Scientist: This site mixes greasy side chains with acids and bases, spread over helices and strands. How does a nanobody cover the hydrophobic parts while satisfying the polar groups around them? The target is a transcription-repair coupling factor from Spirosoma, possibly just one domain.

Target: MFVHTVFFWLRHPESQDDHQALRAGLEGLKSITDITTAYVGTPAETRRPVIDHSYDFALTLVFADKAAHDAYQVHPGHLAFVDKCSHLWERVQIYDAVS

Starting nanobody: QVQLQESGGGLVQAGGSLRLSCAASERTISDYNMGWFRQGPGKEREFAAAIFWKVDKPYYADSVKGRFTISRDNDKNTVYLQMNSLKPDDTAVYYCAANESDDIIAIFGEENIDYWGQGTQVTVSS

Co-folded model of the target and the binder:
């Protein structure tokens, strides 16, 4: 398994329109067939020093292997998501893991 | 490791054009996401343009779309930024940037950049 996790920080975190636009874009990614499992979330209501809750959205994508992940990266649906939504965030953080 | 050297900066009148070049050495650019970031006076360094290497697709910041064109010449191991319809707000130090990420969204954040050029000053007078 290849697990691709992305955290997004909005440029304007106070904007509900921007929150709705990024969520819609992220939910749209779930239709891409290279993805085995997908989750779109916001920070949970947990508070301990080791918990970073400063991000606005979390995207978790599970792929069968790296080849499926690489196909996703160039998939027209993913490229369209980036075209439409990349102006919404100021920062992203990516963690890739294998099992 | 890739080494990056910018050139082509200078002073230009508003409405004018400039072409920046970034010559790469030590490694070929075909395996890298190549791009440009800029830092205006008193501002943070921001994304301007990049090419996602896997599909050779360019991306632009909203502030430069339609005015700037990024391209690359693999034979010369060089990436270019054609800047047209320049405005005083385009005044900045322009940095060539590169990373090896397979992830398209890594091209937008300065925190994801592995290699930087020294920067070249562009000044747009009104």

Colleague: It approaches with CDR2 and CDR3, numbered here sequentially along the chain. All the structures and outcomes come from a prediction model, so real binding may differ.

Scientist: The first candidate makes the change N99->D in the binder's CDR3, where the asparagine has no lasting target contact.

Colleague: Predicted binding is far stronger, and this becomes the baseline. The aspartate has no steady contact either, but binder I105 gains a backbone hydrogen bond to target W89 and binder E111 meets target R91, while two polar contacts elsewhere disappear. The effect may be indirect, through loop shape.

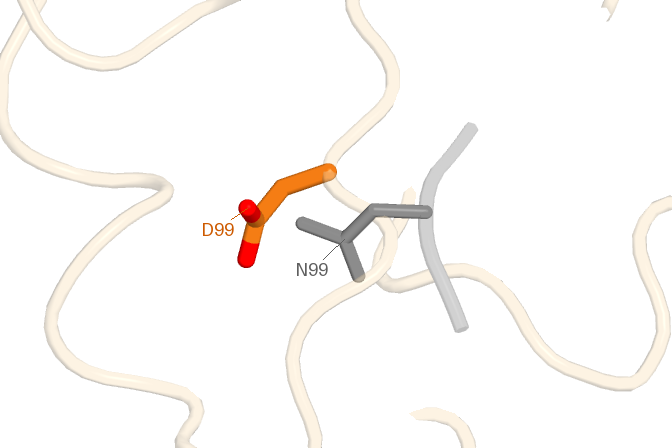
N99->D, with no target residue near enough to draw; close-ups show the old side chain gray, the new one orange and target residues blue. The close-ups each come from a single predicted structure, whose polar contacts are dashed; the text counts only contacts that most of the models share.

Scientist: Binder F108 rests against V82 and S86 on a target helix. What does F108->W do?

Colleague: Computed binding drops sharply, so F108 stays. Tryptophan touches the same pair, and binder N112 loses target R91. Perhaps the larger ring nudges the loop, though the contacts hardly explain so large a fall.

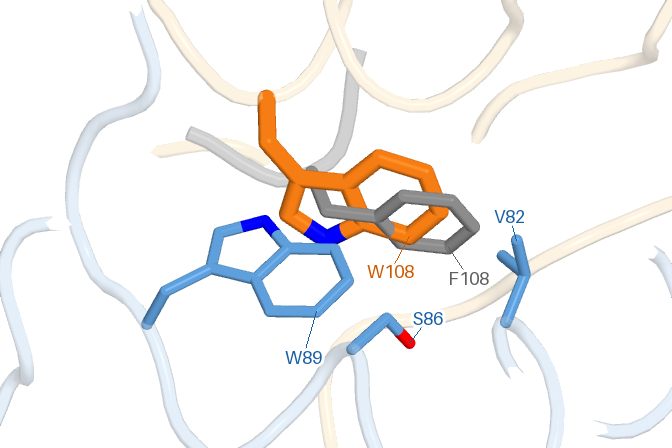
F108->W beside target V82, S86 and W89.

Scientist: And N112->S? That CDR3 asparagine lies against target R91 and V92 and hydrogen-bonds to the V92 backbone.

Colleague: The modelled interaction gets stronger, giving a new baseline. Serine keeps the hydrogen bond without the packing, and binder E111 gains a backbone bond with target E90. A smaller polar group probably lets the loop settle along the strand.

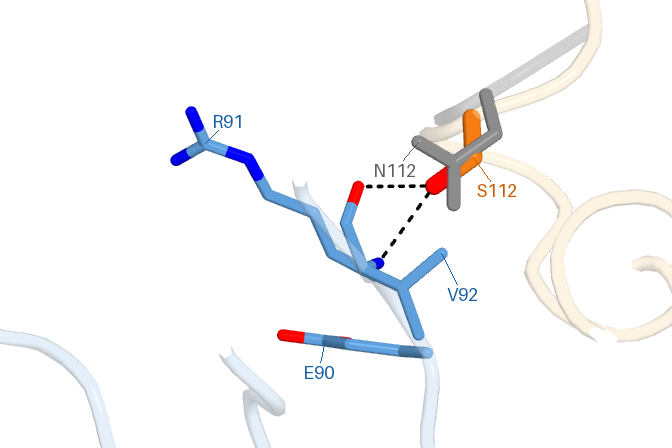
N112->S with target E90, R91 and V92.

Scientist: Binder D103 nestles against target H4 and Q73, hydrogen-bonding to both. What about D103->S?

Colleague: That candidate is predicted to bind worse and is dropped. Serine only grazes those residues and I94, so it is probably too short to replace the carboxylate's bonds.

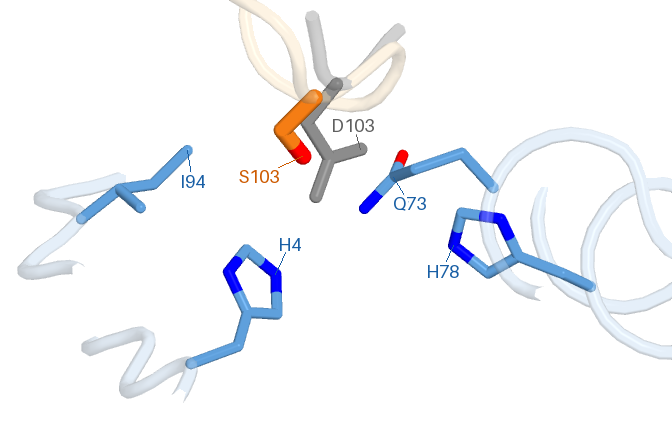
D103->S near target H4, Q73, H78 and I94.

Scientist: How does G109->Y fare? This CDR3 glycine just brushes target W89, E90 and R91.

Colleague: It scores far below the baseline. Tyrosine reaches R91, but binder I105 loses its contact with target V6 and its backbone bond to W89. The loop may need glycine's compactness or backbone freedom here.

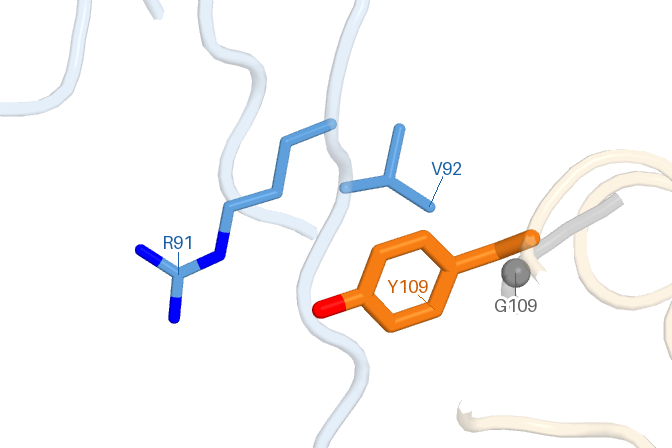
G109->Y near target R91 and V92, with the old binder laid onto the new pose.

Scientist: Binder I105 sits among target V6, F8, W89, V92 and I94, with that backbone bond to W89. Suppose it is shortened, I105->V.

Colleague: Computed binding holds about level, and isoleucine is retained. Valine keeps only the packing and bond with W89. Those may be enough, but the contacts don't explain why losing the rest costs so little.

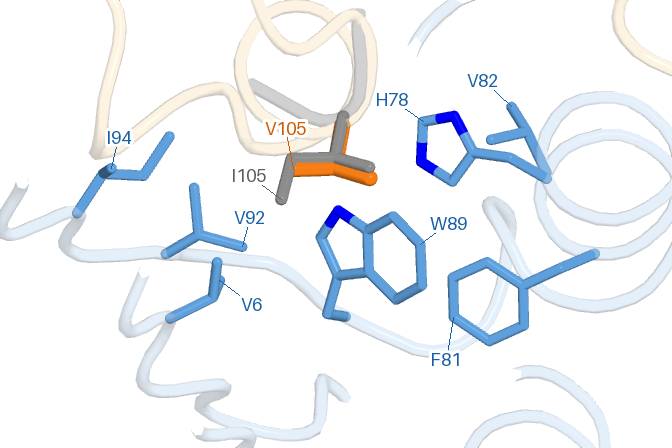
I105->V among target V6, W89, V92 and I94.

Scientist: What happens with S112->I, replacing the binder serine that bonds to the target's V92 backbone?

Colleague: Predicted binding is much weaker. Isoleucine makes no stable contact, and farther away binder F52 loses target V74 and L79. A branched hydrocarbon cannot supply that side-chain hydrogen bond, which plausibly unsettles the whole pose.

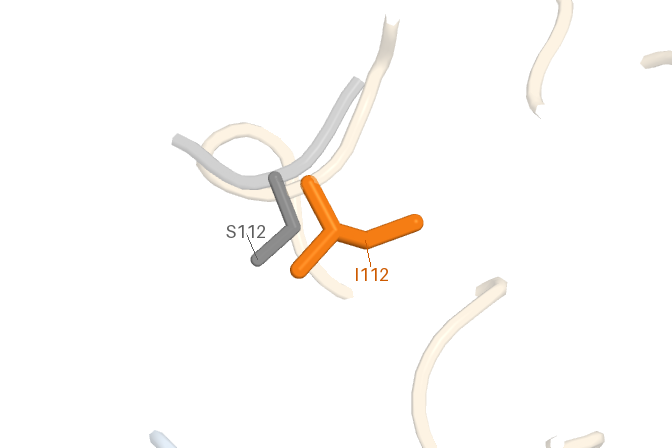
S112->I, with the old binder laid onto the new pose and no target residue near enough to draw.

Scientist: In CDR2, Y59 leans on target V82 and D83. What comes of Y59->F?

Colleague: The modelled interaction is essentially unchanged, so the baseline stands. Phenylalanine keeps both contacts and adds L79, although binder K57 loses its salt bridge to D83. The hydroxyl seems dispensable.

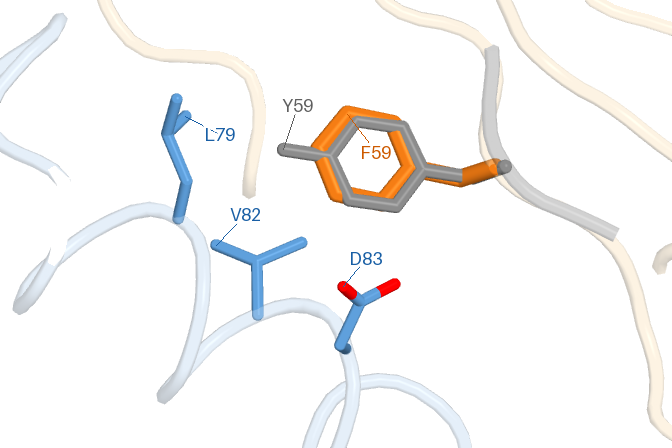
Y59->F against target L79, V82 and D83.

Scientist: Also in CDR2, F52 covers target Q73, V74 and L79. And F52->T?

Colleague: Computed binding goes down, and F52 stays. Threonine holds none of those contacts. A small polar residue probably suits this largely greasy helical surface poorly.

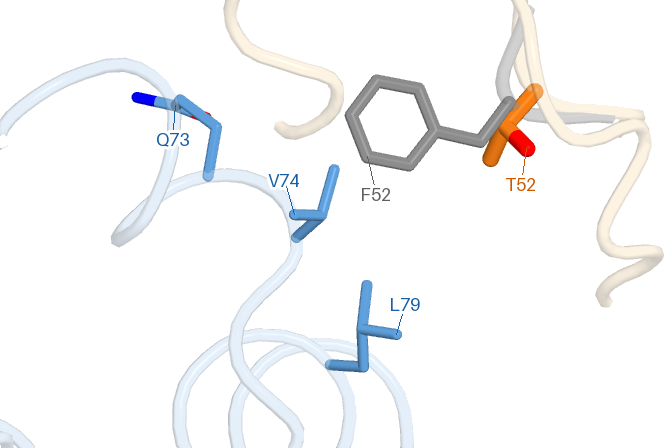
F52->T facing target Q73, V74 and L79.

Scientist: Binder E111 touches target E90 and R91 and shares a backbone hydrogen bond with E90, whose negative charge is close to its own. What does E111->R do?

Colleague: This candidate is predicted to bind better and takes over as the baseline. Arginine preserves those contacts and forms a salt bridge with E90. Turning repulsion into attraction is the likely benefit.

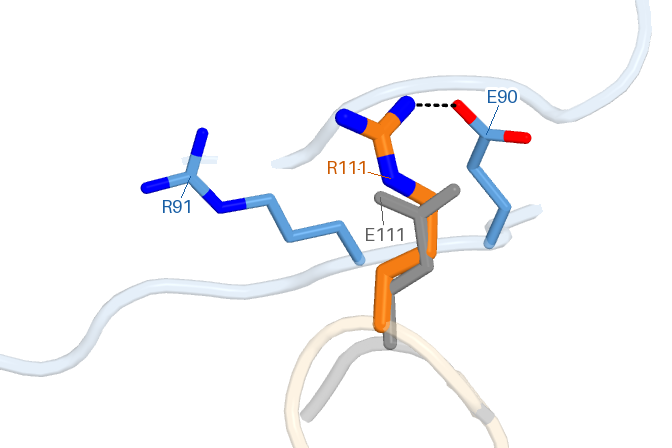
E111->R beside target E90 and R91.

Scientist: Binder D102 forms a salt bridge with target K66 but also lies near the acidic D70. How about D102->E?

Colleague: Predicted binding barely moves, and aspartate remains. Glutamate has the same bridge and the same unfavorable neighbor, so the extra length apparently leaves the balance intact.

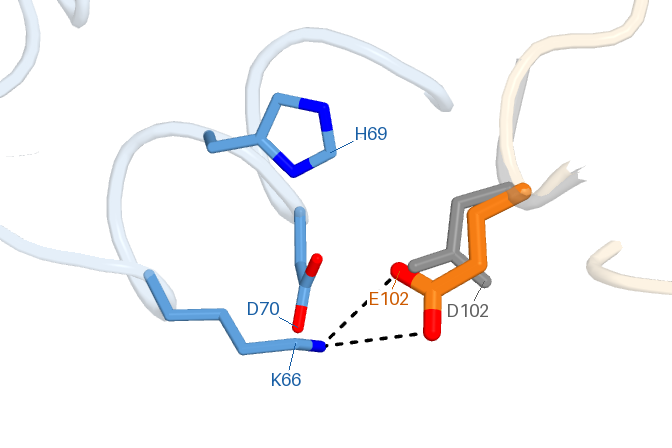
D102->E near target K66, H69 and D70.

Scientist: With R111 in place, what about S112->N? The serine still bonds to the target's V92 backbone.

Colleague: It scores below the baseline. Asparagine keeps the bond and again lies against R91 and V92, but binder D102 loses its bridge to target K66 and binder D103 its packing with target H4. Added bulk here may pull on the rest of the loop.

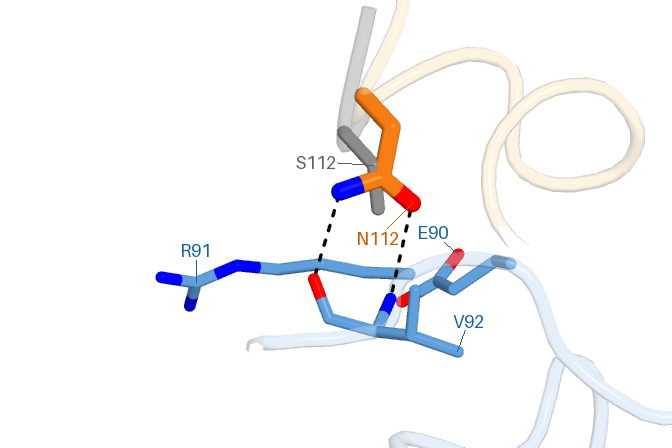
S112->N with target E90, R91 and V92.

Scientist: Then Y59->M, replacing the binder ring that meets target V82 and D83?

Colleague: The modelled interaction gets weaker. Methionine touches L79, V82 and D83, just as phenylalanine does, yet binder F52 loses all its target contacts. An aromatic ring may hold CDR2 in position better than a flexible chain.

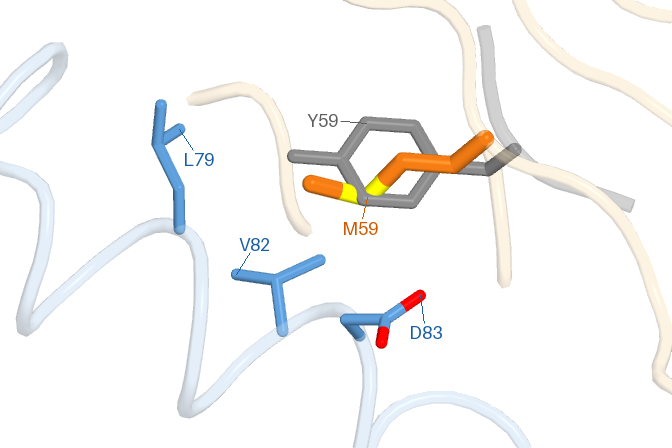
Y59->M against target L79, V82 and D83.

Scientist: What of D103->Y, at the binder aspartate that bonds to target H4 and Q73?

Colleague: Predicted binding is weaker, so D103 stays. Tyrosine spreads across H4, H69, Q73 and I94 and bonds to target D96, but the original hydrogen bonds vanish, as does binder D102's salt bridge. Together with serine, this suggests that those particular bonds matter more than coverage.

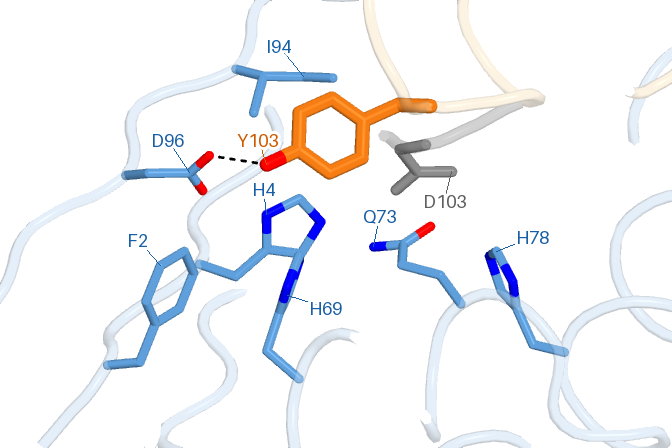
D103->Y among target H4, H69, Q73, I94 and D96.

Scientist: Binder R111 has a salt bridge and backbone bond with target E90, and touches R91. How does R111->N compare?

Colleague: Computed binding falls, and arginine is kept. Asparagine retains the backbone bond and R91 contact but loses the bridge and packing with E90. Merely avoiding repulsion seems less useful than supplying a positive charge.

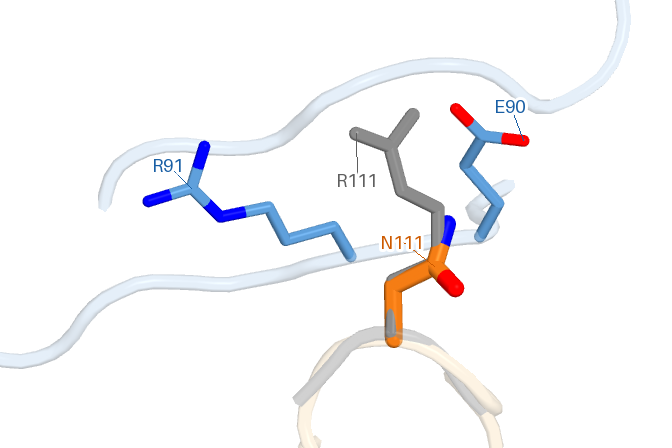
R111->N beside target E90 and R91.

Scientist: And G109->K, where the binder glycine skims target W89, E90 and R91?

Colleague: That is predicted to bind far worse. Lysine touches W89 and E90 and bonds to the W89 backbone, but brings its charge near target R11. As with tyrosine, binder I105 loses V6 and its bond to W89, so the shared problem is probably adding a sizeable side chain.

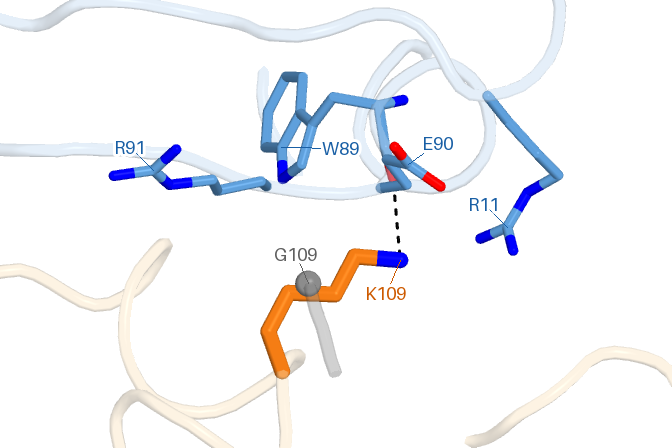
G109->K near target R11, W89, E90 and R91.

Scientist: What about F52->I, exchanging the binder ring that lies over target Q73, V74 and L79?

Colleague: It scores about even with the baseline and isn't adopted. Like threonine, isoleucine has no steady target contact, so the ring's contacts cannot be the whole story. Hydrophobic character may be what counts, or binder I104's new contacts with target Q73 and H78 may compensate.

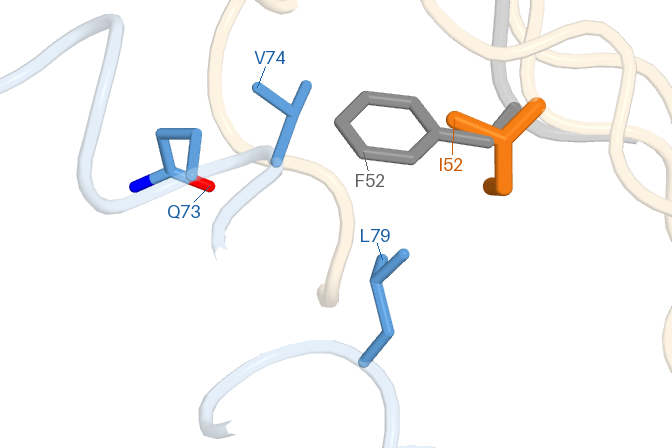
F52->I facing target Q73, V74 and L79.

Scientist: Now R111->K, again at the binder arginine that pairs with target E90 and touches R91.

Colleague: The modelled interaction is about as strong, and arginine stays. Lysine reproduces the bridge, backbone bond and packing, suggesting that either long, positive side chain serves.

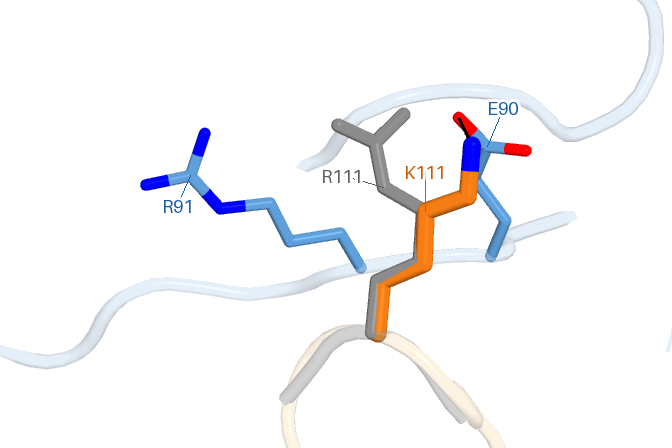
R111->K beside target E90 and R91.

Scientist: In CDR2, K54 forms a salt bridge with target D70 and rests on V74. What does K54->L do?

Colleague: Computed binding stays much the same, so lysine remains. Leucine keeps V74 and gives up the bridge, which apparently contributes little overall.

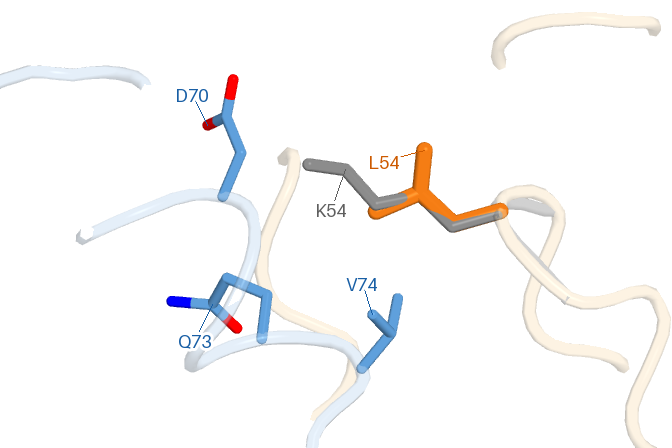
K54->L near target D70, Q73 and V74.

Scientist: Which design comes out best overall?

Colleague: The one carrying N99->D, E111->R and N112->S. It is predicted to bind far better than the start, with a confidently modelled interface.

Final nanobody: QVQLQESGGGLVQAGGSLRLSCAASERTISDYNMGWFRQGPGKEREFAAAIFWKVDKPYYADSVKGRFTISRDNDKNTVYLQMNSLKPDDTAVYYCAADESDDIIAIFGERSIDYWGQGTQVTVSS

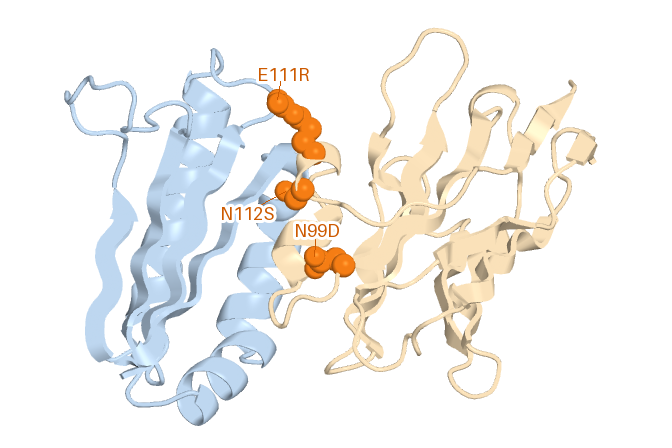
The final complex, with the target pale blue, the binder pale orange and the side chains that differ from the start as orange spheres.

Scientist: So what does this target want from a binder?

Colleague: The predictions favor a CDR3 that follows the target from W89 to V92, with glycine at binder position 109, a positive side chain at 111 facing target E90, and a small hydrogen-bond donor at 112. They also favor aspartate at 103 for target H4 and Q73, and at 99, probably for loop shape. Isoleucine or valine at 105 meets the hydrophobic patch, phenylalanine suits 108, and either acid works at 102. Against the target's helical surface, CDR2 does best with an aromatic at 59 and a hydrophobic residue at 52.

They disfavor added bulk at binder positions 108, 109 and 112, an acid facing target E90, and giving up binder D103's hydrogen bonds, even for broader contact.